Designing a minibinder against ribosomal protein bS6

The site on small ribosomal subunit protein bS6, from Bacillota, poses a problem of covering an open surface. Its strands display aliphatic and aromatic side chains, bordered by loops and charged residues. A binder has to bury the nonpolar patch while leaving the polar rim with partners or access to water.

Target sequence: MKKYEVMMIVNASLDEAQVDALEKRLFASVTDNNGTIDKIDDWGVRDFAYEIDHMKKGHYIVVNLTANNEGIEEFQRLCRINNSVIRIMVVKTESEK

Starting minibinder, 63 residues: MEYEEVDMTPEEAKEMARLMLAVLRKAKENPKMKRTLKRLMRAILKNIDLDEELVEEVEEFLQ

This is the structural model for those sequences.
């Protein structure tokens, strides 16, 4: 198992229930592979300095999770195909000092 | 010994760095967000070549 820090920028038009449902679907990939969602830091909706795909803002969420290779690969794949995930960055943090 | 993995194209990384800088500039008084953003920016610089101007902007915030 390895530790990851993920920044997700999600469509700002999703309401709280839709964000919750999205998170549950995405995080299932980690927990179904014996991983854990260690922490969720919801930064809320933030303005972009520049437009991205005609959007001026996004919902920023930072997640710390523990996953094996299968779990993190499935998580990334699900994020890439989901139309509500605008951008994602995954960083492995286990050995960083 | 340990390395950070970032699975992004140079264009995606440039865009993400700019998005993070925008949050940093507006969230000056949130040290937790700043620490997270600085960590993520260092990961980009370590793994992906950005143009000189963007590198200078990022490094200024990493000081």
């Amino acid at each position: 198992m390895k530790k990851y820090e993920v920044m997700m920028i999600v469509n700002a038009s999703l309401d709280e229930a839709q964000v919750d449902a999205l998170e549950k679907r995405l995080f299932a990939s980690v927990t179904d592979n014996n991983g854990t969602i260690d922490k969720i830091d919801d930064w809320g909706v933030r303005d972009f300095a520049y437009e991205i795909d005609h959007m001026k803002k996004g919902h920023y969420i930072v997640v710390n999770l523990t996953a094996n290779n299968e779990g993190i690969e499935e998580f990334q794949r699900l994020c890439r195909i989901n139309n509500s995930v605008i951008r994602i960055m995954v960083v492995k943090t286990e050995s960083e000092k | 010994m340990e390395y950070e993995e970032v699975d992004m194209t140079p264009e995606e990384a440039k865009e993400m760095a700019r998005l993070m800088l925008a949050v940093l500039r507006k969230a000056k008084e949130n040290p937790k967000m700043k620490r997270t953003l600085k960590r993520l920016m260092r990961a980009i610089l370590k793994n992906i070549d950005l143009d000189e101007e963007l590198v200078e902007e990022v490094e200024e915030f990493l000081q």

Every structure and binding effect described here is predicted by computation, not measured. The binder meets the site with an N-terminal loop and two helices. Each design makes swaps in the baseline, the best binder so far.

Design 1 makes the swap E5A in the binder's loop, where the glutamate grazes target V90, V91 and K92. Predicted binding is unchanged. Alanine also makes little contact, while binder V6 gains a backbone hydrogen bond to target V90. Packing lost elsewhere may offset that gain.

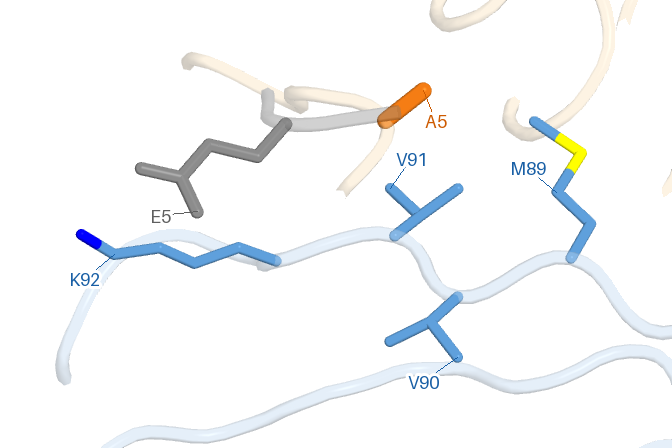
E5A, with the old side chain in gray, the new one in orange, and target M89, V90, V91 and K92 in blue. The close-ups each come from a single predicted structure, whose polar contacts are dashed; the discussion ignores those that don't recur across predictions.

Design 2 pairs E5D, at that same lightly engaged position, with V6F, replacing a valine that rests on target M89 and V91. The pair is expected to make no real difference. Aspartate finds no lasting partner and phenylalanine keeps only M89, so the added bulk appears to go unused.

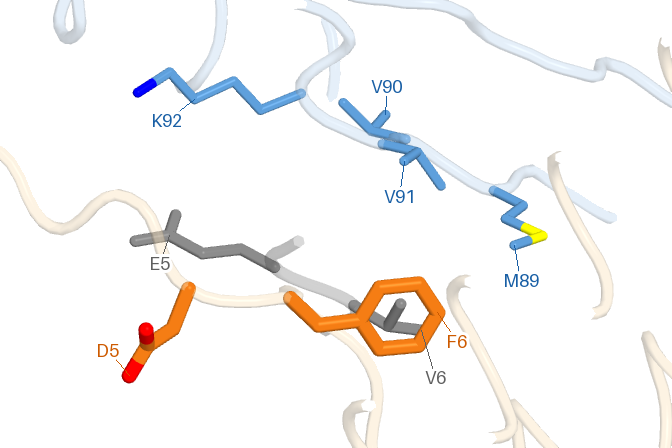
V6F and E5D beside target M89, V90, V91 and K92.

Design 3 combines E4K and L40I. The loop glutamate lies against target V91, and the helix 2 leucine covers target M7, M89 and V91. Predicted binding is reduced. The binder cannot be placed reliably, so there are no new contacts to interpret, and neither swap can be blamed alone.

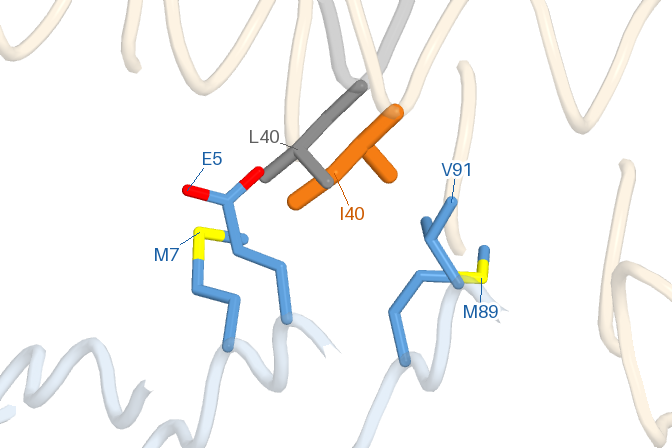
L40I with target E5, M7, M89 and V91.

Design 4 tries M16W in helix 1, where methionine touches target I9, R87, I88 and M89. The binder is predicted to hold about as tightly as before. Tryptophan keeps those partners and adds target M7, but binder L19 loses target I9, which suggests a redistribution of packing.

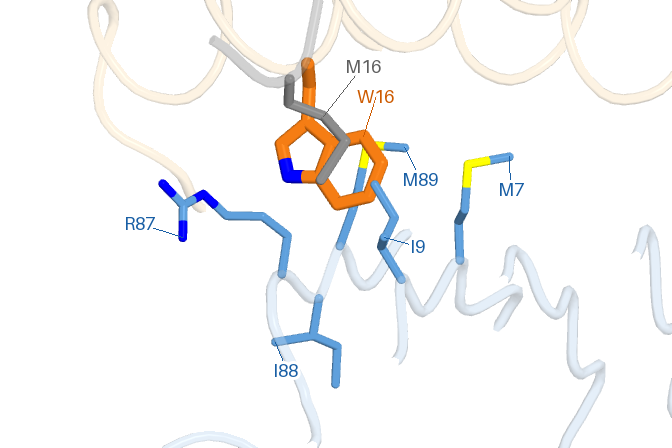
M16W among target M7, I9, R87, I88 and M89.

Design 5 joins D7E, at a loop aspartate that brushes target Q76 and R80, to L40I, at the leucine over target M7, M89 and V91. This is expected to be a much weaker binder. Again no reliable pose emerges. L40I is the common suspect, perhaps because branching next to the backbone fits poorly in this helix, but it is not tested alone.

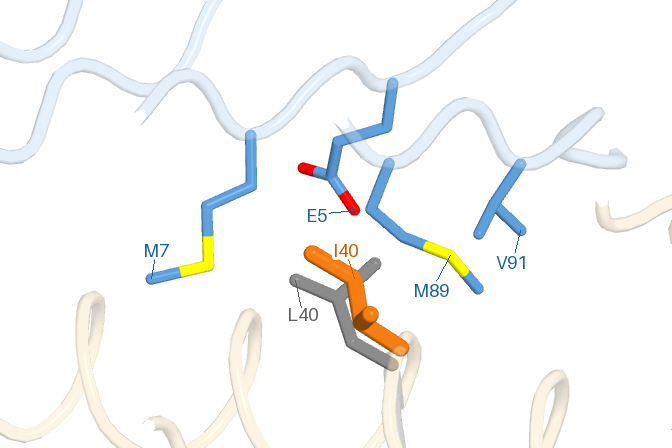
L40I facing target E5, M7, M89 and V91.

Design 6 makes L19I in helix 1, where leucine sits among target I9, F48 and I52. Predicted binding stays level. Isoleucine trades target F48 for Y60, apparently an even exchange of aromatic neighbours.

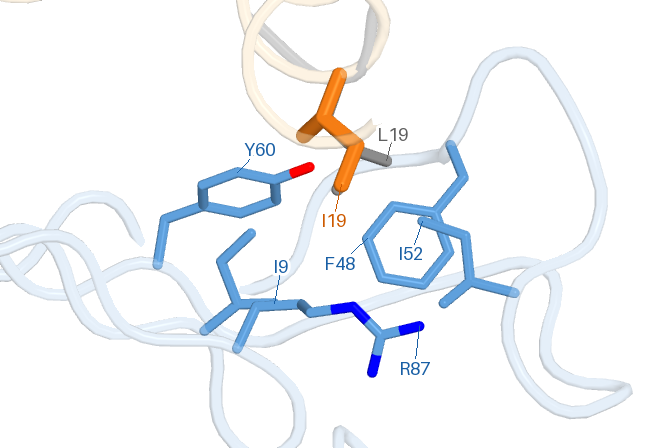
L19I with target I9, F48, I52, Y60 and R87.

Design 7 puts a ring into the same nonpolar cluster with L19F. The swap is expected neither to help nor to hurt. Phenylalanine retains the leucine's partners and reaches target Y60 and R87. There seems to be spare room here, with little reward for filling it.

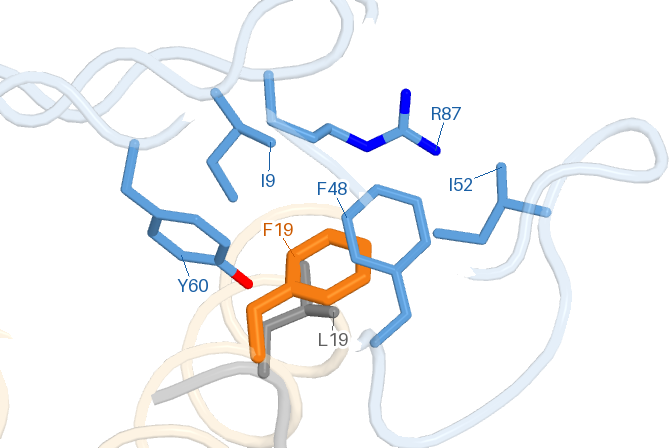
L19F among target I9, F48, I52, Y60 and R87.

Design 8, E4M, removes the charge from the loop residue lying on target V91. Predicted binding is unchanged. Methionine keeps that contact, while binder R18 and A22 gain backbone hydrogen bonds with target Y50 and A49, respectively. The contacts do not explain why these bring no benefit.

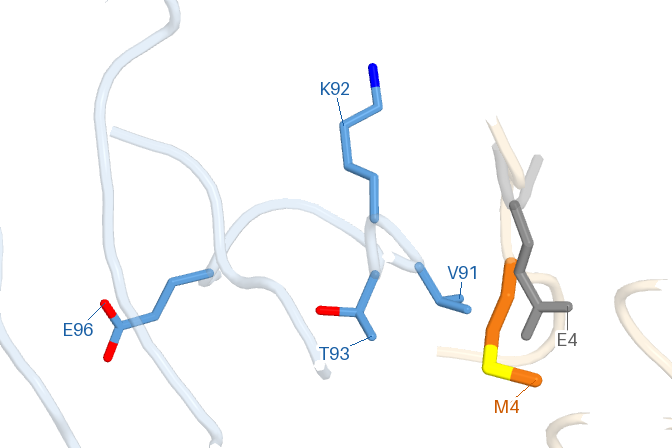
E4M near target V91, K92, T93 and E96.

Design 9 replaces the same glutamate with an aromatic residue, E4Y. Expected affinity is about that of the baseline. Tyrosine also rests on target V91, suggesting that this contact accepts quite different side chains.

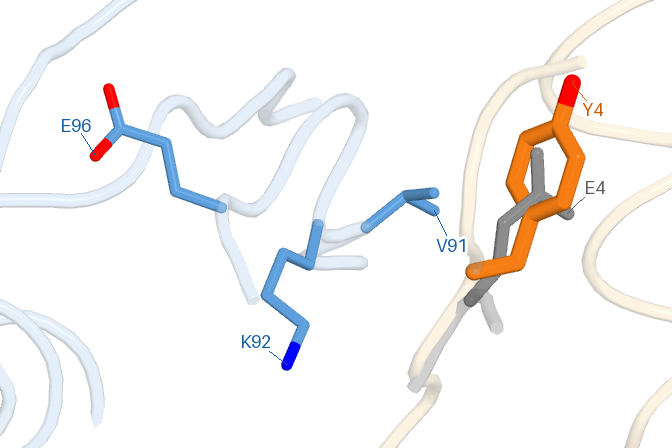
E4Y near target V91, K92 and E96.

Design 10 reverses a charge on helix 2 with R35E, where arginine has no persistent target partner. Predicted binding holds steady. Glutamate has no partner either, which probably explains the tolerance. The hydrogen bonds to target A49 and Y50 appear here too.

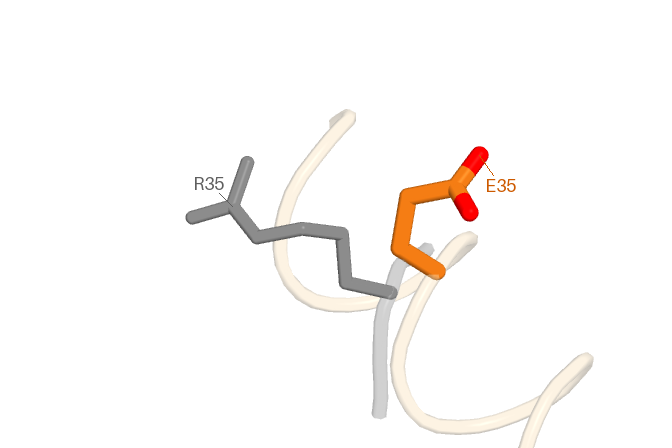
R35E, with no target residue near enough to be drawn.

Design 11, still built on the starting sequence, combines M1S and E4L. The terminal methionine has no stable contact, and the glutamate leans on target V91. Predicted binding is improved, and both swaps enter the baseline. Serine only skims target E94, and leucine target K92. Binder M16 gains target M7, and the hydrogen bonds to target A49 and Y50 form. Since those bonds also appear in designs with no gain, they are not a sufficient explanation. A subtle reseating is possible, and the credit belongs to the pair.

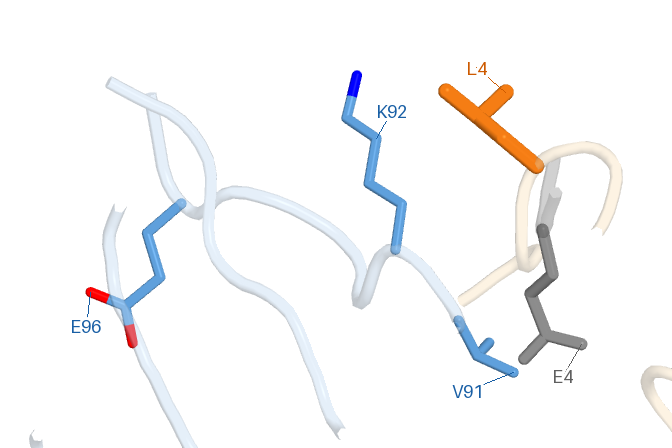
E4L beside target V91, K92 and E96.

Design 12 makes R18I and L19V in helix 1. The arginine has a backbone hydrogen bond with target Y50, while the leucine touches target I9, F48, I52 and R87 and has a backbone hydrogen bond with target Y60. The design is predicted to bind far more weakly. Isoleucine keeps the Y50 bond, but valine loses R87 and the Y60 bond, and binder V23 loses target R46. Valine may be too short for a position that accepts isoleucine and phenylalanine, though R18I could contribute.

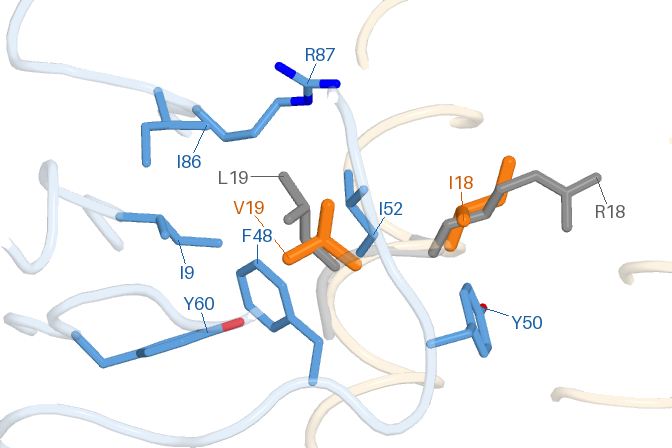
L19V and R18I with target I9, F48, Y50, I52, Y60 and R87.

Design 13 tries L40M, at the helix 2 leucine that now covers target M7 and M89. This is expected to be a stronger binder, and it becomes the baseline. Methionine keeps both partners and extends to target E5 and V6, although binder M16 gives up target M7. A longer, unbranched side chain probably follows the sheet more closely, which would also fit the poor predictions for both designs with isoleucine here.

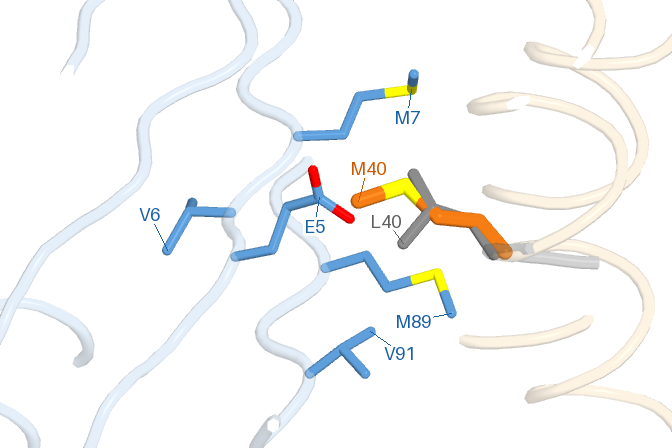
L40M against target E5, V6, M7, M89 and V91.

Design 14 combines D7P and N47Q. The loop aspartate lightly touches target Q76, R80 and V90, and the helix 2 asparagine has no regular partner. Predicted binding is sharply reduced. Neither new residue engages much, but binder L4 leaves target T93, and the hydrogen bonds from binder R18 and L19 disappear. Proline may restrict the loop's shape, although its effect is not separated from that of N47Q.

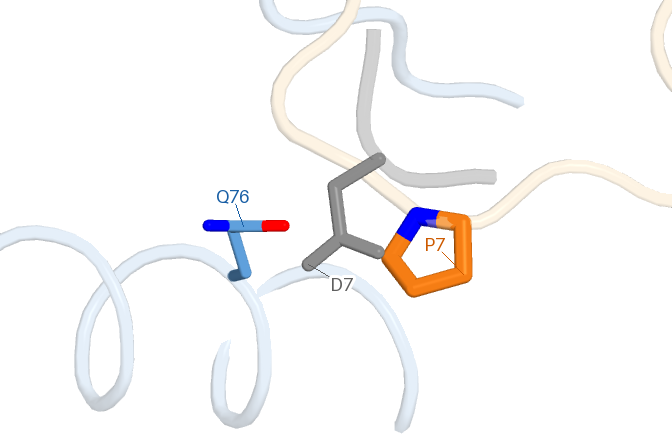
D7P near target Q76.

Design 15 makes R39S in helix 2, where arginine forms a salt bridge with target E5. The swap is expected to hurt. Serine makes no lasting contact, and binder R18 and L19 again lose their hydrogen bonds. The charge pair probably helps anchor the helix at the edge of the nonpolar patch.

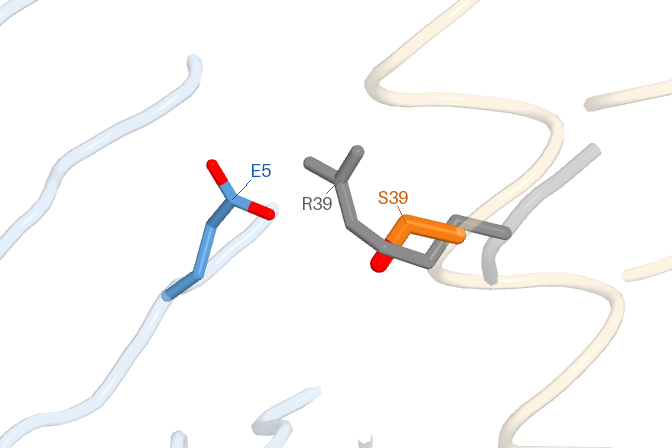
R39S opposite target E5.

Design 16 replaces two methionines through M8R and M16I. Both touch target M89, and binder M16 also spans target I9, R87 and I88. Much weaker binding is predicted. Arginine merely grazes target R80, isoleucine keeps only R87 and M89, and the binder shifts, losing its backbone hydrogen bond to target K92. Lost nonpolar coverage is a likely cause, and either swap could be responsible.

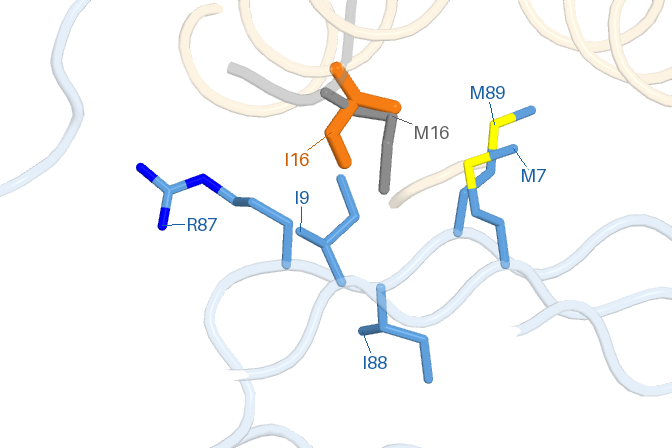
M16I with target M7, I9, R87, I88 and M89.

Design 17 introduces E2Y, at a loop glutamate in slight contact with target E94. Predicted binding is reduced. Tyrosine settles on target E5, V91 and T93, displacing binder L4 toward target M89, and binder Y3 takes over the backbone bond to target K92 from binder E5. The loop appears to slip by two residues into a less favorable alignment.

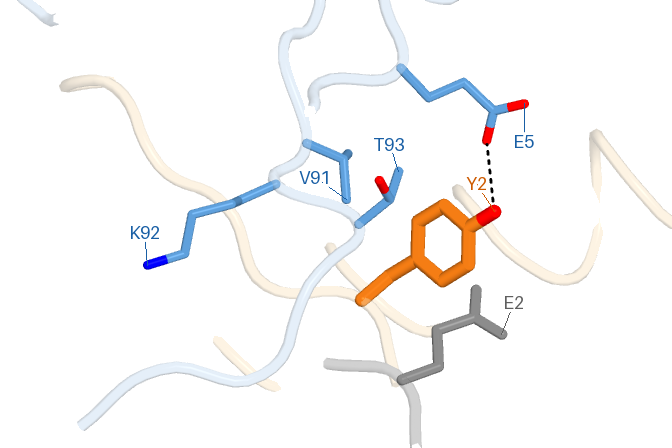
E2Y with target E5, V91, K92 and T93, the old binder laid onto the new pose.

Design 18 pairs M20L with K46A. The helix 1 methionine touches target M7, and the helix 2 lysine has no sustained contact. The result is expected to be a far weaker binder. Leucine still meets M7 and alanine stays unengaged, but binder M16 loses target R87 and I88. The branched leucine may disturb neighbouring packing, though a role for K46A is not excluded.

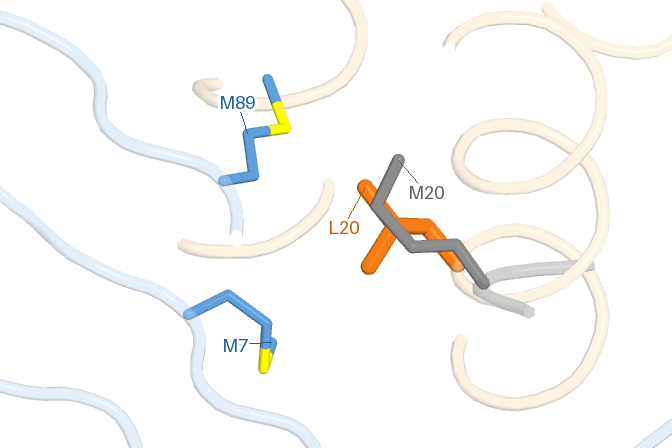
M20L beside target M7 and M89.

The best overall is design 13, which carries M1S, E4L and L40M and is predicted to bind far more tightly than the start, with a confidently modelled interface.

Final sequence: SEYLEVDMTPEEAKEMARLMLAVLRKAKENPKMKRTLKRMMRAILKNIDLDEELVEEVEEFLQ

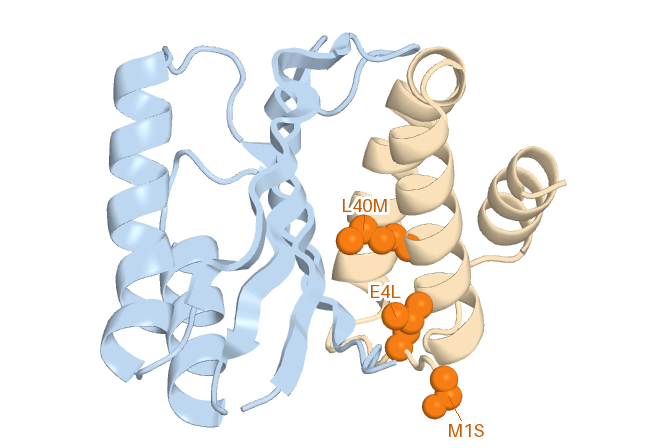
The final complex, with the target in pale blue, the binder in pale orange, and side chains that differ from the start as orange spheres.

The predictions favor flexible nonpolar side chains over target M7, I9 and M89, supplied by binder methionines 8, 16, 20 and 40 and flanked by binder V6 and I44. The evidence for methionine is clearest at position 40, while position 16 also accepts tryptophan. Binder position 19 suits leucine, isoleucine or phenylalanine. Binder M33, T36 and L37 cover target W43, though their preferences are untested.

At the rim, the predictions favor arginine at binder position 39 opposite target E5, serine 1 together with leucine 4, and a loop aligned so that binder E5 pairs with target K92. They argue against serine at binder position 39 and tyrosine at 2. With less certainty, because each comes with a second swap, they also argue against proline at 7, arginine at 8, valine at 19, leucine at 20 and isoleucine at 16 or 40.